The target is a TonB C-terminal domain-containing protein from Fodinibius: MPTRYSHIFLISFSILLLSCSTTDKTKTAPEVSRENVKVVTETKPAIIGGIDALYQQLTYPSNNSRQTSTITLEANILVNKDGTVGQVSFNKDQYSKYKEAAREAIHAVNFVPGKRNGEAVNMFITIPIQFNAQ

The starting binder is a nanobody: QVQLQESGGGLVQAGGSLRLSCAASGTDFSNIGMGWYRQAPGKQREWVAGILSDGSTYYADFVKGRFTISRDNAKNTVFLQMNSLKPEDTAVYYCNRLFSPDYLRLGPWGKGTQVTVSS

Structure prediction before any mutation:
């Protein structure tokens, strides 16, 4: 699996622009004013193969045979500009075995790094990870 | 509604070559990263290669320079040139988006195209 990505050229509207709230394109497309040197183009990191790739790596904790409700963890993941995973933190203090399983899955998948103005940068992304009831 | 049609598979001897094609309809994928995946019997589907809208390419480690992904946006088509094929490359090959929006699962999947490499 490649662990290094050079480029992401997704056209995403990073629209935090007073003037570019022109909206015509508005919030979701690259139709924003094109002379505007204040435009920041930003794409978020992404899992290659989609969320399915993460779930393929996810091992349920062995004690979850009594889990009666879905547990959802929000993982806050630092994706480095070379595509490697840095810090991983979660929105909950509980569920340590589930957090460890999620952490292992996150380190096992391939990411494409986020970009700012065409350049790969370190960037946090938040991913919800579901452990369904069993 | 997105539809994906893979073609170009077949039976080939080890060391041979095949060129796979993936025709997409129902959306213009020129601004979308696309990828090839494969699934051998009894195994999970795994990523093979990816190509971003800007033409940047990425490959799984097992490819080791043997495969080349490319795209023709005018025809809404993605290709996988496979050279130096090995029996371990035997699988059904699928195309799909490289990423899912909003953490949804990838899909829908096409029927795929069978690649069989004999020793």
């Amino acid at each position: 699996m490649p662990t290094r990505y050079s480029h992401i050229f997704l056209i995403s509207f990073s629209i935090l622009l007073l003037s570019c709230s022109t909206t015509d394109k508005t919030k979701t497309a690259p139709e924003v004013s094109r002379e505007n040197v204040k435009v920041v183009t930003e794409t978020k990191p992404a899992i290659i193969g989609g969320i399915d790739a993460l779930y393929q790596q996810l091992t349920y904790p062995s004690n979850n045979s009594r889990q009666t409700s879905t547990i959802t963890l929000e993982a806050n993941i630092l994706v480095n500009k070379d595509g490697t995973v840095g810090q991983v933190s979660f929105n909950k203090d509980q569920y340590s075995k589930y957090k460890e399983a999620a952490r292992e899955a996150i380190h096992a998948v391939n990411f494409v790094p986020g970009k700012r103005n065409g350049e790969a940068v370190n960037m946090f992304i938040t991913i919800p990870i579901q452990f369904n009831a069993q | 509604q997105v539809q994906l049609q893979e073609s170009g598979g077949g039976l080939v001897q080890a060391g041979g070559s095949l060129r796979l094609s993936c025709a997409a309809s129902g959306t213009d994928f020129s601004n979308i990263g696309m990828g090839w995946y494969r699934q051998a019997p009894g195994k999970q589907r795994e990523w093979v290669a990816g190509i971003l809208s800007d033409g940047s390419t990425y490959y799984a480690d097992f490819v080791k320079g043997r495969f080349t992904i490319s795209r023709d946006n005018a025809k809404n088509t993605v290709f996988l040139q496979m050279n130096s094929l090995k029996p371990e490359d035997t699988a059904v090959y699928y195309c799909n988006r490289l990423f899912s929006p909003d953490y949804l699962r990838l899909g829908p999947w096409g029927k795929g195209t069978q690649v069989t490499v004999s020793s």

The site centres on a target loop, Ala46 to Gly50, with Val112, a helix bearing Asp52 and Gln56, and a strand bearing Ile127 nearby. The nanobody meets it mainly through CDR3 and the framework residues Tyr37, Gln44 and Trp47. Numbering is sequential along each chain, with no antibody scheme.

All structures and outcomes here are computed, and real binding may differ. Each round alters the best binder so far, the incumbent, and only improvements carry forward.

We begin in CDR2 with aspartate 54 to valine. The aspartate only grazes target His7 and Lys115. Is this substitution predicted to be deleterious to binding?

Result: Yes, deleterious. The variant cannot be placed reliably on the target, a loss that such faint contacts do not explain.

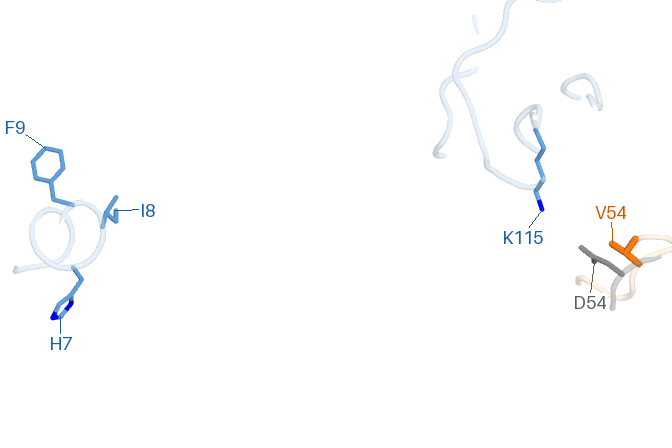
Aspartate 54 (gray) to valine (orange), with target His7, Ile8, Phe9 and Lys115 (blue). Each close-up shows one of several predicted models, with close polar atoms joined by dashes; the text follows the consensus of the predictions, so the two can differ.

Now pair aspartate 54 to glycine with phenylalanine 99 to isoleucine. In CDR3, Phe99 rests against target Ala46, Ile47, Ile48 and Val112. Is the pair predicted to strengthen or weaken binding?

Result: Predicted to weaken it, with no dependable pose. Isoleucine may cover this nonpolar patch less well than the ring, but either substitution could be responsible.

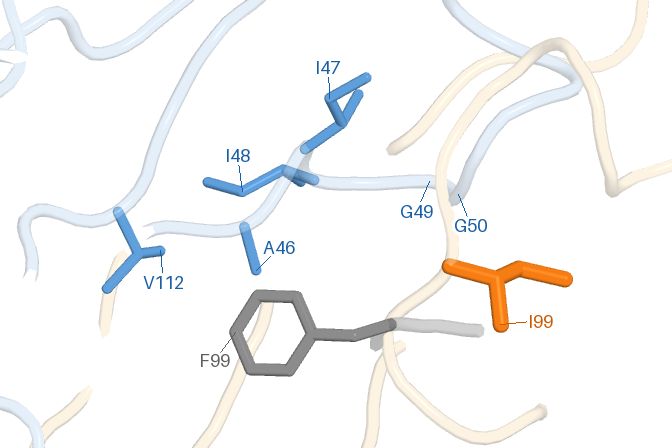
Phenylalanine 99 to isoleucine, overlaid on the earlier pose, with target Ala46 to Gly50 and Val112.

Consider arginine 105 to aspartate with leucine 106 to valine, both in CDR3. The arginine forms a salt bridge with target Asp52, and the leucine lies against target Gly49. True or false: this variant is expected to bind less tightly than the incumbent.

Result: True, predicted binding is weaker, and the placement is uncertain. Repulsion between two aspartates is plausible, though the shorter valine may also matter.

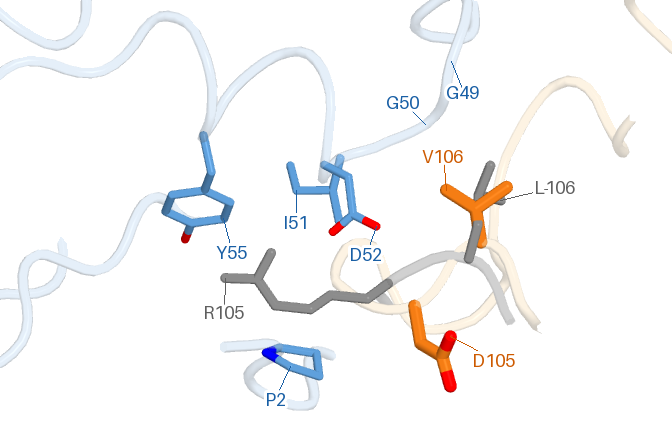
Arginine 105 to aspartate and leucine 106 to valine, with target Gly49 to Asp52 and Tyr55.

Next comes tyrosine 59 to glutamate, in CDR2, where the ring brushes target Met1 and Pro2. Is this deleterious to modelled binding?

Result: No, it is about neutral, so the starting design stays. Glu59 finds no lasting contact, the pose shifts, and binder Arg105 gains packing against target Tyr55. The tyrosine probably contributes little.

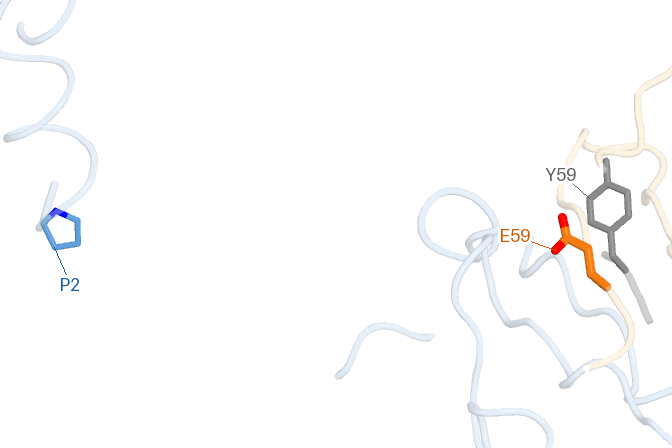
Tyrosine 59 to glutamate, with target Pro2.

Take leucine 104 to aspartate, in CDR3. The leucine makes only glancing contact with target Ile51. Should we expect stronger or weaker binding?

Result: Much stronger predicted binding, and this variant becomes the incumbent. The pose shifts, Asp104 forms a backbone-to-backbone hydrogen bond with target Ile51, and binder Phe99 loses its packing against target Ile48. Since the new bond uses main-chain atoms, aspartate may help indirectly, by favoring a loop shape that brings the backbones together.

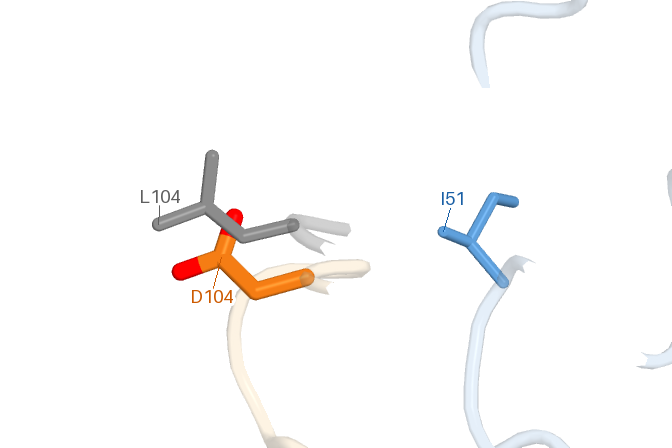
Leucine 104 to aspartate, with target Ile51.

With Asp104 in place, try leucine 98 to valine and serine 100 to asparagine, both in CDR3. Leu98 packs against target Ile48 and shares a backbone hydrogen bond with target Gly49, while Ser100 skims target Gly50. True or false: predicted binding is looser than the incumbent's.

Result: True, by a wide margin, and no convincing complex emerges. Valine may be too short to preserve the packing, but its effect cannot be separated from asparagine's.

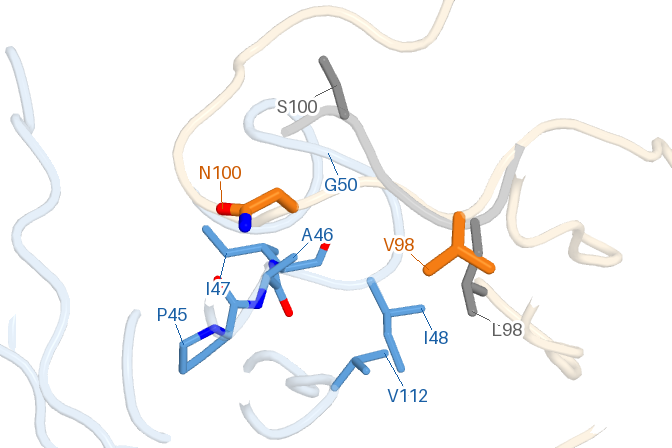
Leucine 98 to valine and serine 100 to asparagine, overlaid on the earlier pose, with target Ile48, Gly50 and Val112.

This round combines serine 56 to tyrosine with leucine 98 to glutamate. In CDR2, Ser56 hydrogen-bonds to target Lys115, while Leu98 holds target Ile48 and Gly49. Is the combination predicted to be deleterious?

Result: Yes, severely, and the pose is unresolved. A charge against nonpolar Ile48 of the target would likely be costly, although replacing the serine could contribute.

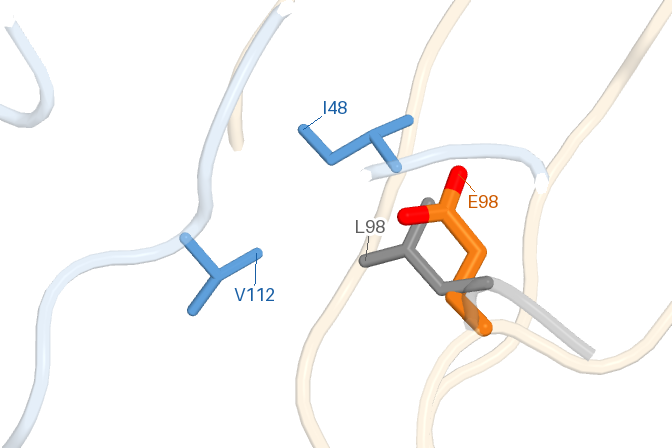
Leucine 98 to glutamate, overlaid on the earlier pose, with target Ile48 and Val112.

What about leucine 98 to histidine with tyrosine 103 to methionine? These CDR3 side chains lean on target Ile48 and Ile127, respectively. Does computed binding strengthen or weaken?

Result: It weakens greatly, leaving no reliable placement. A polar ring replaces one packing group and a flexible chain replaces the other, and either might loosen the fit.

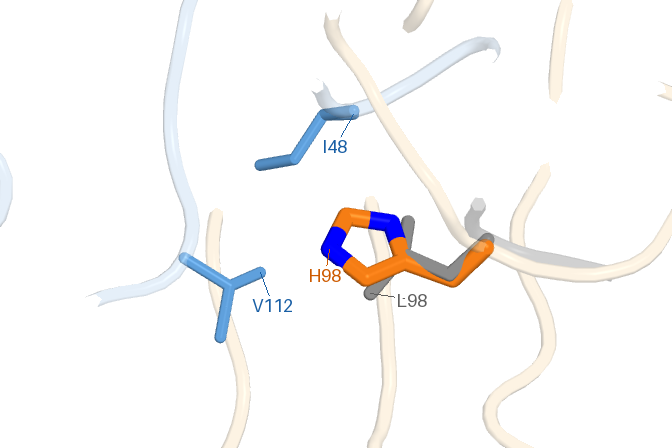
Leucine 98 to histidine, overlaid on the earlier pose, with target Ile48 and Val112.

Turn to leucine 106 to asparagine. In the incumbent, this leucine lies across target Gly49 and Gly50. True or false: the variant is predicted to bind less tightly.

Result: True, far less tightly in the prediction, with no trustworthy pose. Glycines leave the backbone open to close packing, and a polar amide probably covers it less favorably than leucine does.

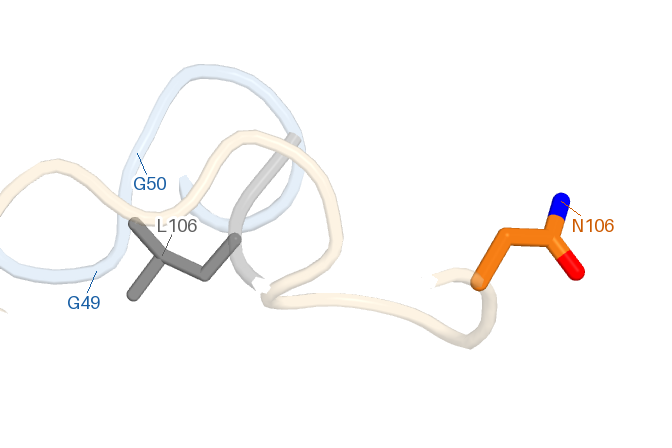
Leucine 106 to asparagine, overlaid on the earlier pose, with target Gly49 and Gly50.

Now change leucine 98 to asparagine alone, at the contact with target Ile48 and Gly49. Is that deleterious to predicted binding?

Result: Yes, strongly, and the binder's position is uncertain. Asparagine has the same backbone groups and a similar branched shape, so the likely loss is leucine's hydrophobic packing.

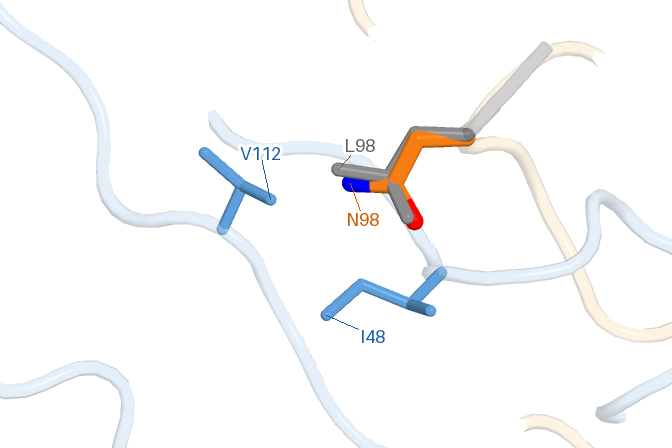
Leucine 98 to asparagine, overlaid on the earlier pose, with target Ile48 and Val112.

Suppose we change leucine 106 to tyrosine, where it covers target Gly49 and Gly50. Is binding expected to strengthen or weaken?

Result: Expected to weaken sharply, with no credible docking. The long, rigid ring may fit poorly this close to the target's backbone.

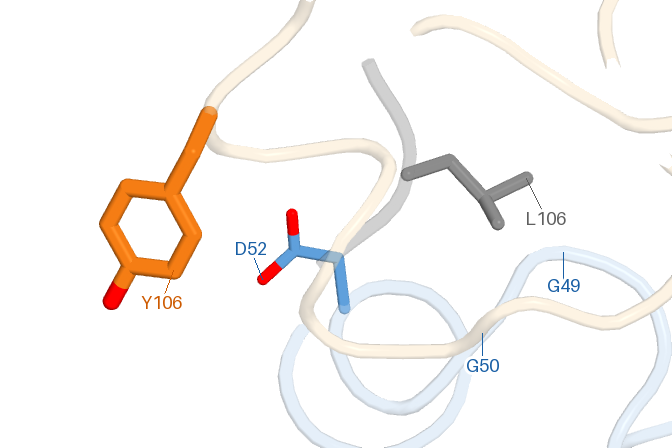
Leucine 106 to tyrosine, overlaid on the earlier pose, with target Gly49, Gly50 and Asp52.

Next are aspartate 54 to asparagine and phenylalanine 99 to tryptophan. In the incumbent, Asp54 forms a salt bridge with target Lys115, and Phe99 contacts target Ala46 and Val112. True or false: modelled binding becomes less tight.

Result: True, and the predicted loss is large, with no settled pose. Tryptophan may crowd the patch, but the salt bridge's charge goes too, so the cause stays open.

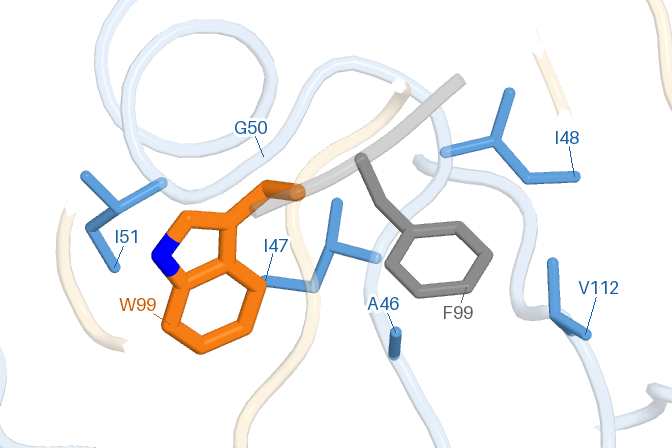
Phenylalanine 99 to tryptophan, with target Ala46, Ile47, Ile48 and Val112.

Consider aspartate 54 to tyrosine with arginine 105 to serine. The old residues form salt bridges with target Lys115 and Asp52, respectively. Is this pair predicted to be deleterious?

Result: No, it is advantageous, and both substitutions join Asp104 in the incumbent. Ser105 hydrogen-bonds to target Asp52, while Tyr54 has no consistent partner. The pose shifts, and binder Tyr103 gains packing against target Ile125. Neither salt bridge appears essential, perhaps because exposed charges are already well satisfied by water, but neither substitution can take sole credit.

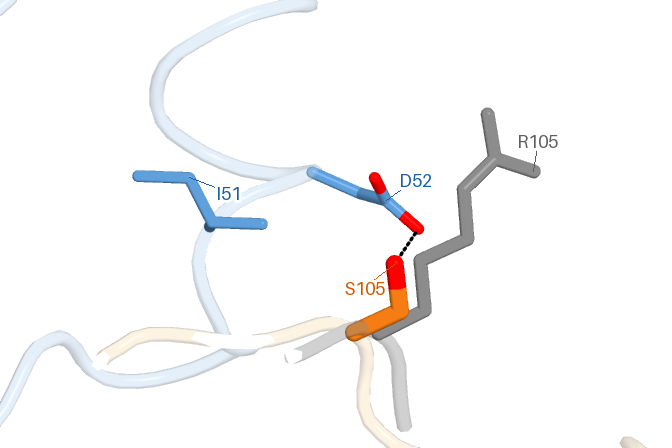
Arginine 105 to serine, with target Ile51 and Asp52.

From here, try serine 105 to glycine, at that hydrogen bond with target Asp52. Does predicted binding strengthen or weaken?

Result: It weakens greatly, and no dependable pose remains. Glycine removes the hydroxyl and frees the backbone, so lost bonding and a floppier loop are both plausible causes.

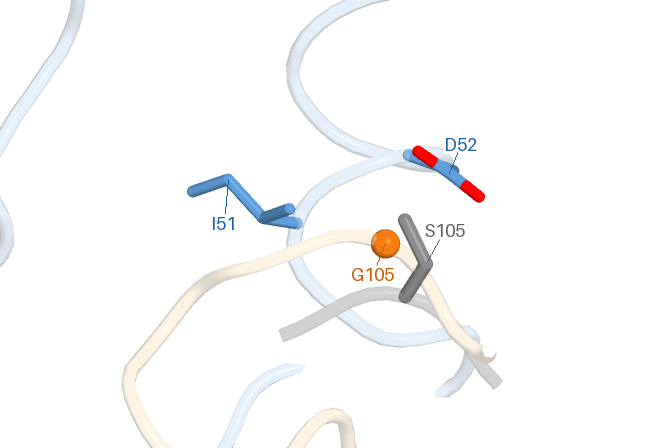
Serine 105 to glycine, with target Ile51 and Asp52.

Now take leucine 106 to valine by itself. The leucine still rests on target Gly49 and Gly50. True or false: expected binding is less tight than the incumbent's.

Result: True, by a large predicted margin, with the placement unresolved. Valine is nonpolar but shorter, which suggests that this position needs leucine's reach and shape as well as its hydrophobicity.

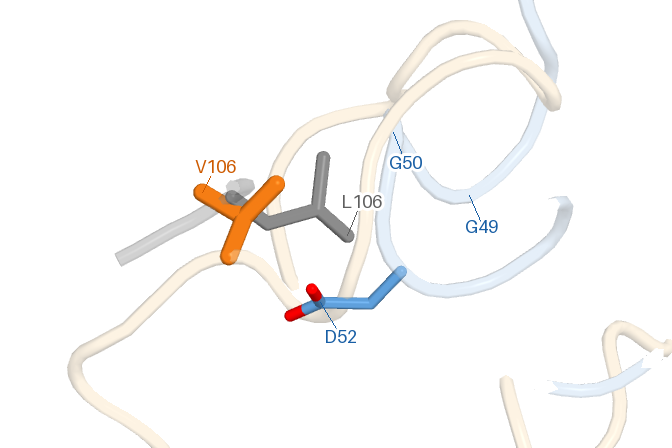
Leucine 106 to valine, overlaid on the earlier pose, with target Gly49, Gly50 and Asp52.

Back in CDR2, we change tyrosine 54 to phenylalanine. The tyrosine holds no stable contact with the target. Is the substitution deleterious to computed binding?

Result: No, it is roughly neutral, and Tyr54 stays. The pose moves, but phenylalanine finds no regular partner either, so the hydroxyl seems dispensable.

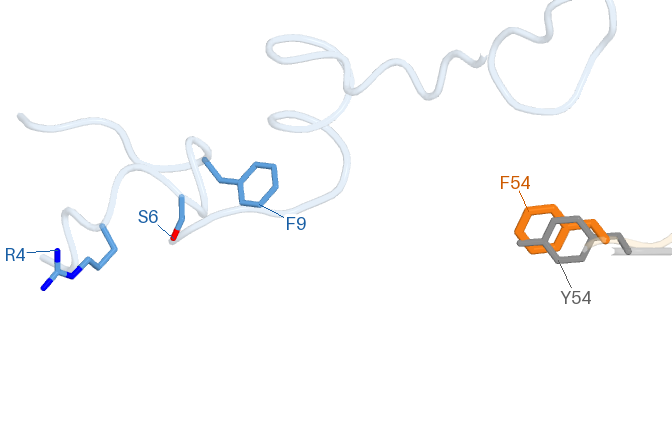
Tyrosine 54 to phenylalanine, with target Arg4, Ser6 and Phe9.

What of arginine 97 to lysine? This CDR3 arginine has no persistent target contact. Is the variant predicted to strengthen or weaken binding?

Result: Neither; predicted binding stays about the same, and Arg97 remains. Despite a shift in pose, lysine also makes no lasting contact, and keeping the positive charge probably makes the exchange mild.

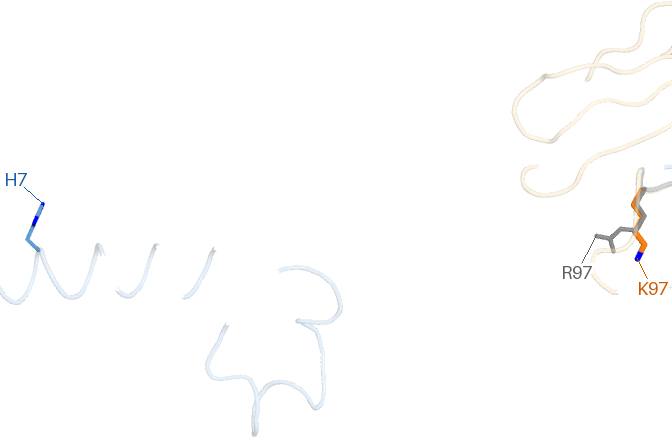
Arginine 97 to lysine, with target His7.

Consider tyrosine 58 to methionine, in CDR2, where the ring lightly touches target Val112 and Pro113. True or false: the variant is predicted to bind less tightly than the incumbent.

Result: False; it is predicted to bind more tightly and becomes the incumbent. Met58 packs against target Ile48 and Val112, and in the shifted pose the binder's framework Arg45 gains a backbone hydrogen bond to target Gln56. Flexible methionine probably settles into this nonpolar patch more readily than a rigid ring.

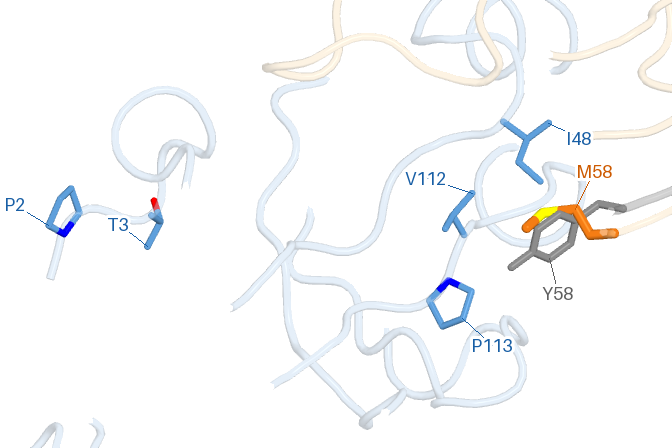
Tyrosine 58 to methionine, with target Ile48, Val112 and Pro113.

The best design overall carries Tyr54, Met58, Asp104 and Ser105, and has a confidently modelled interface with far better predicted binding than the start: QVQLQESGGGLVQAGGSLRLSCAASGTDFSNIGMGWYRQAPGKQREWVAGILSYGSTMYADFVKGRFTISRDNAKNTVFLQMNSLKPEDTAVYYCNRLFSPDYDSLGPWGKGTQVTVSS

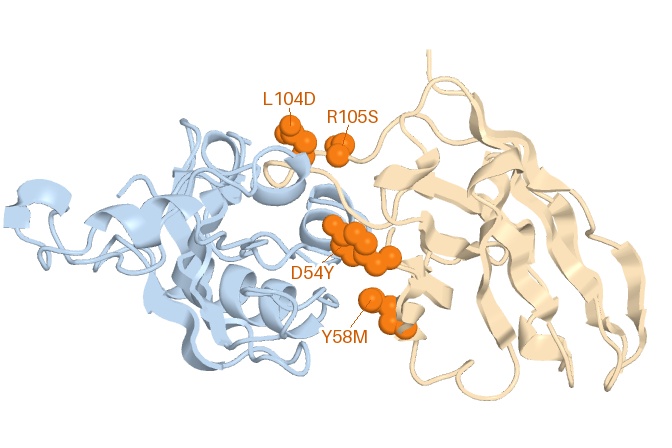
The final complex, with the target pale blue, the binder pale orange and the side chains that differ from the start as orange spheres.

So what does this target want? The predictions favor hydrophobic cover over its Ala46 to Gly50 loop and Val112. Binder Trp47, Met58 and Leu98 gather on target Ile48, while binder Leu52, Met58 and Phe99 meet target Val112. Binder Tyr37 and Leu106 cover target Gly49, and binder Tyr103 spans target Tyr5, Ile47, Ile125 and Ile127. Single substitutions support leucine at 98 and 106 and methionine at 58. The case for the rings at 99 and 103 rests only on contacts and paired substitutions.

Around that core, the predictions favor hydrogen bonds: from the backbones of binder Leu98 and Asp104 to target Gly49 and Ile51, from binder Gln44 and Arg45 to target Gln56, and from a donor such as serine at binder position 105 to target Asp52.

They disfavor polar replacements for the binder's Leu98, shorter, polar or bulky aromatic replacements for Leu106, and glycine at 105. Position 54 accepts tyrosine or phenylalanine without a salt bridge, although valine there fares worse in the starting design.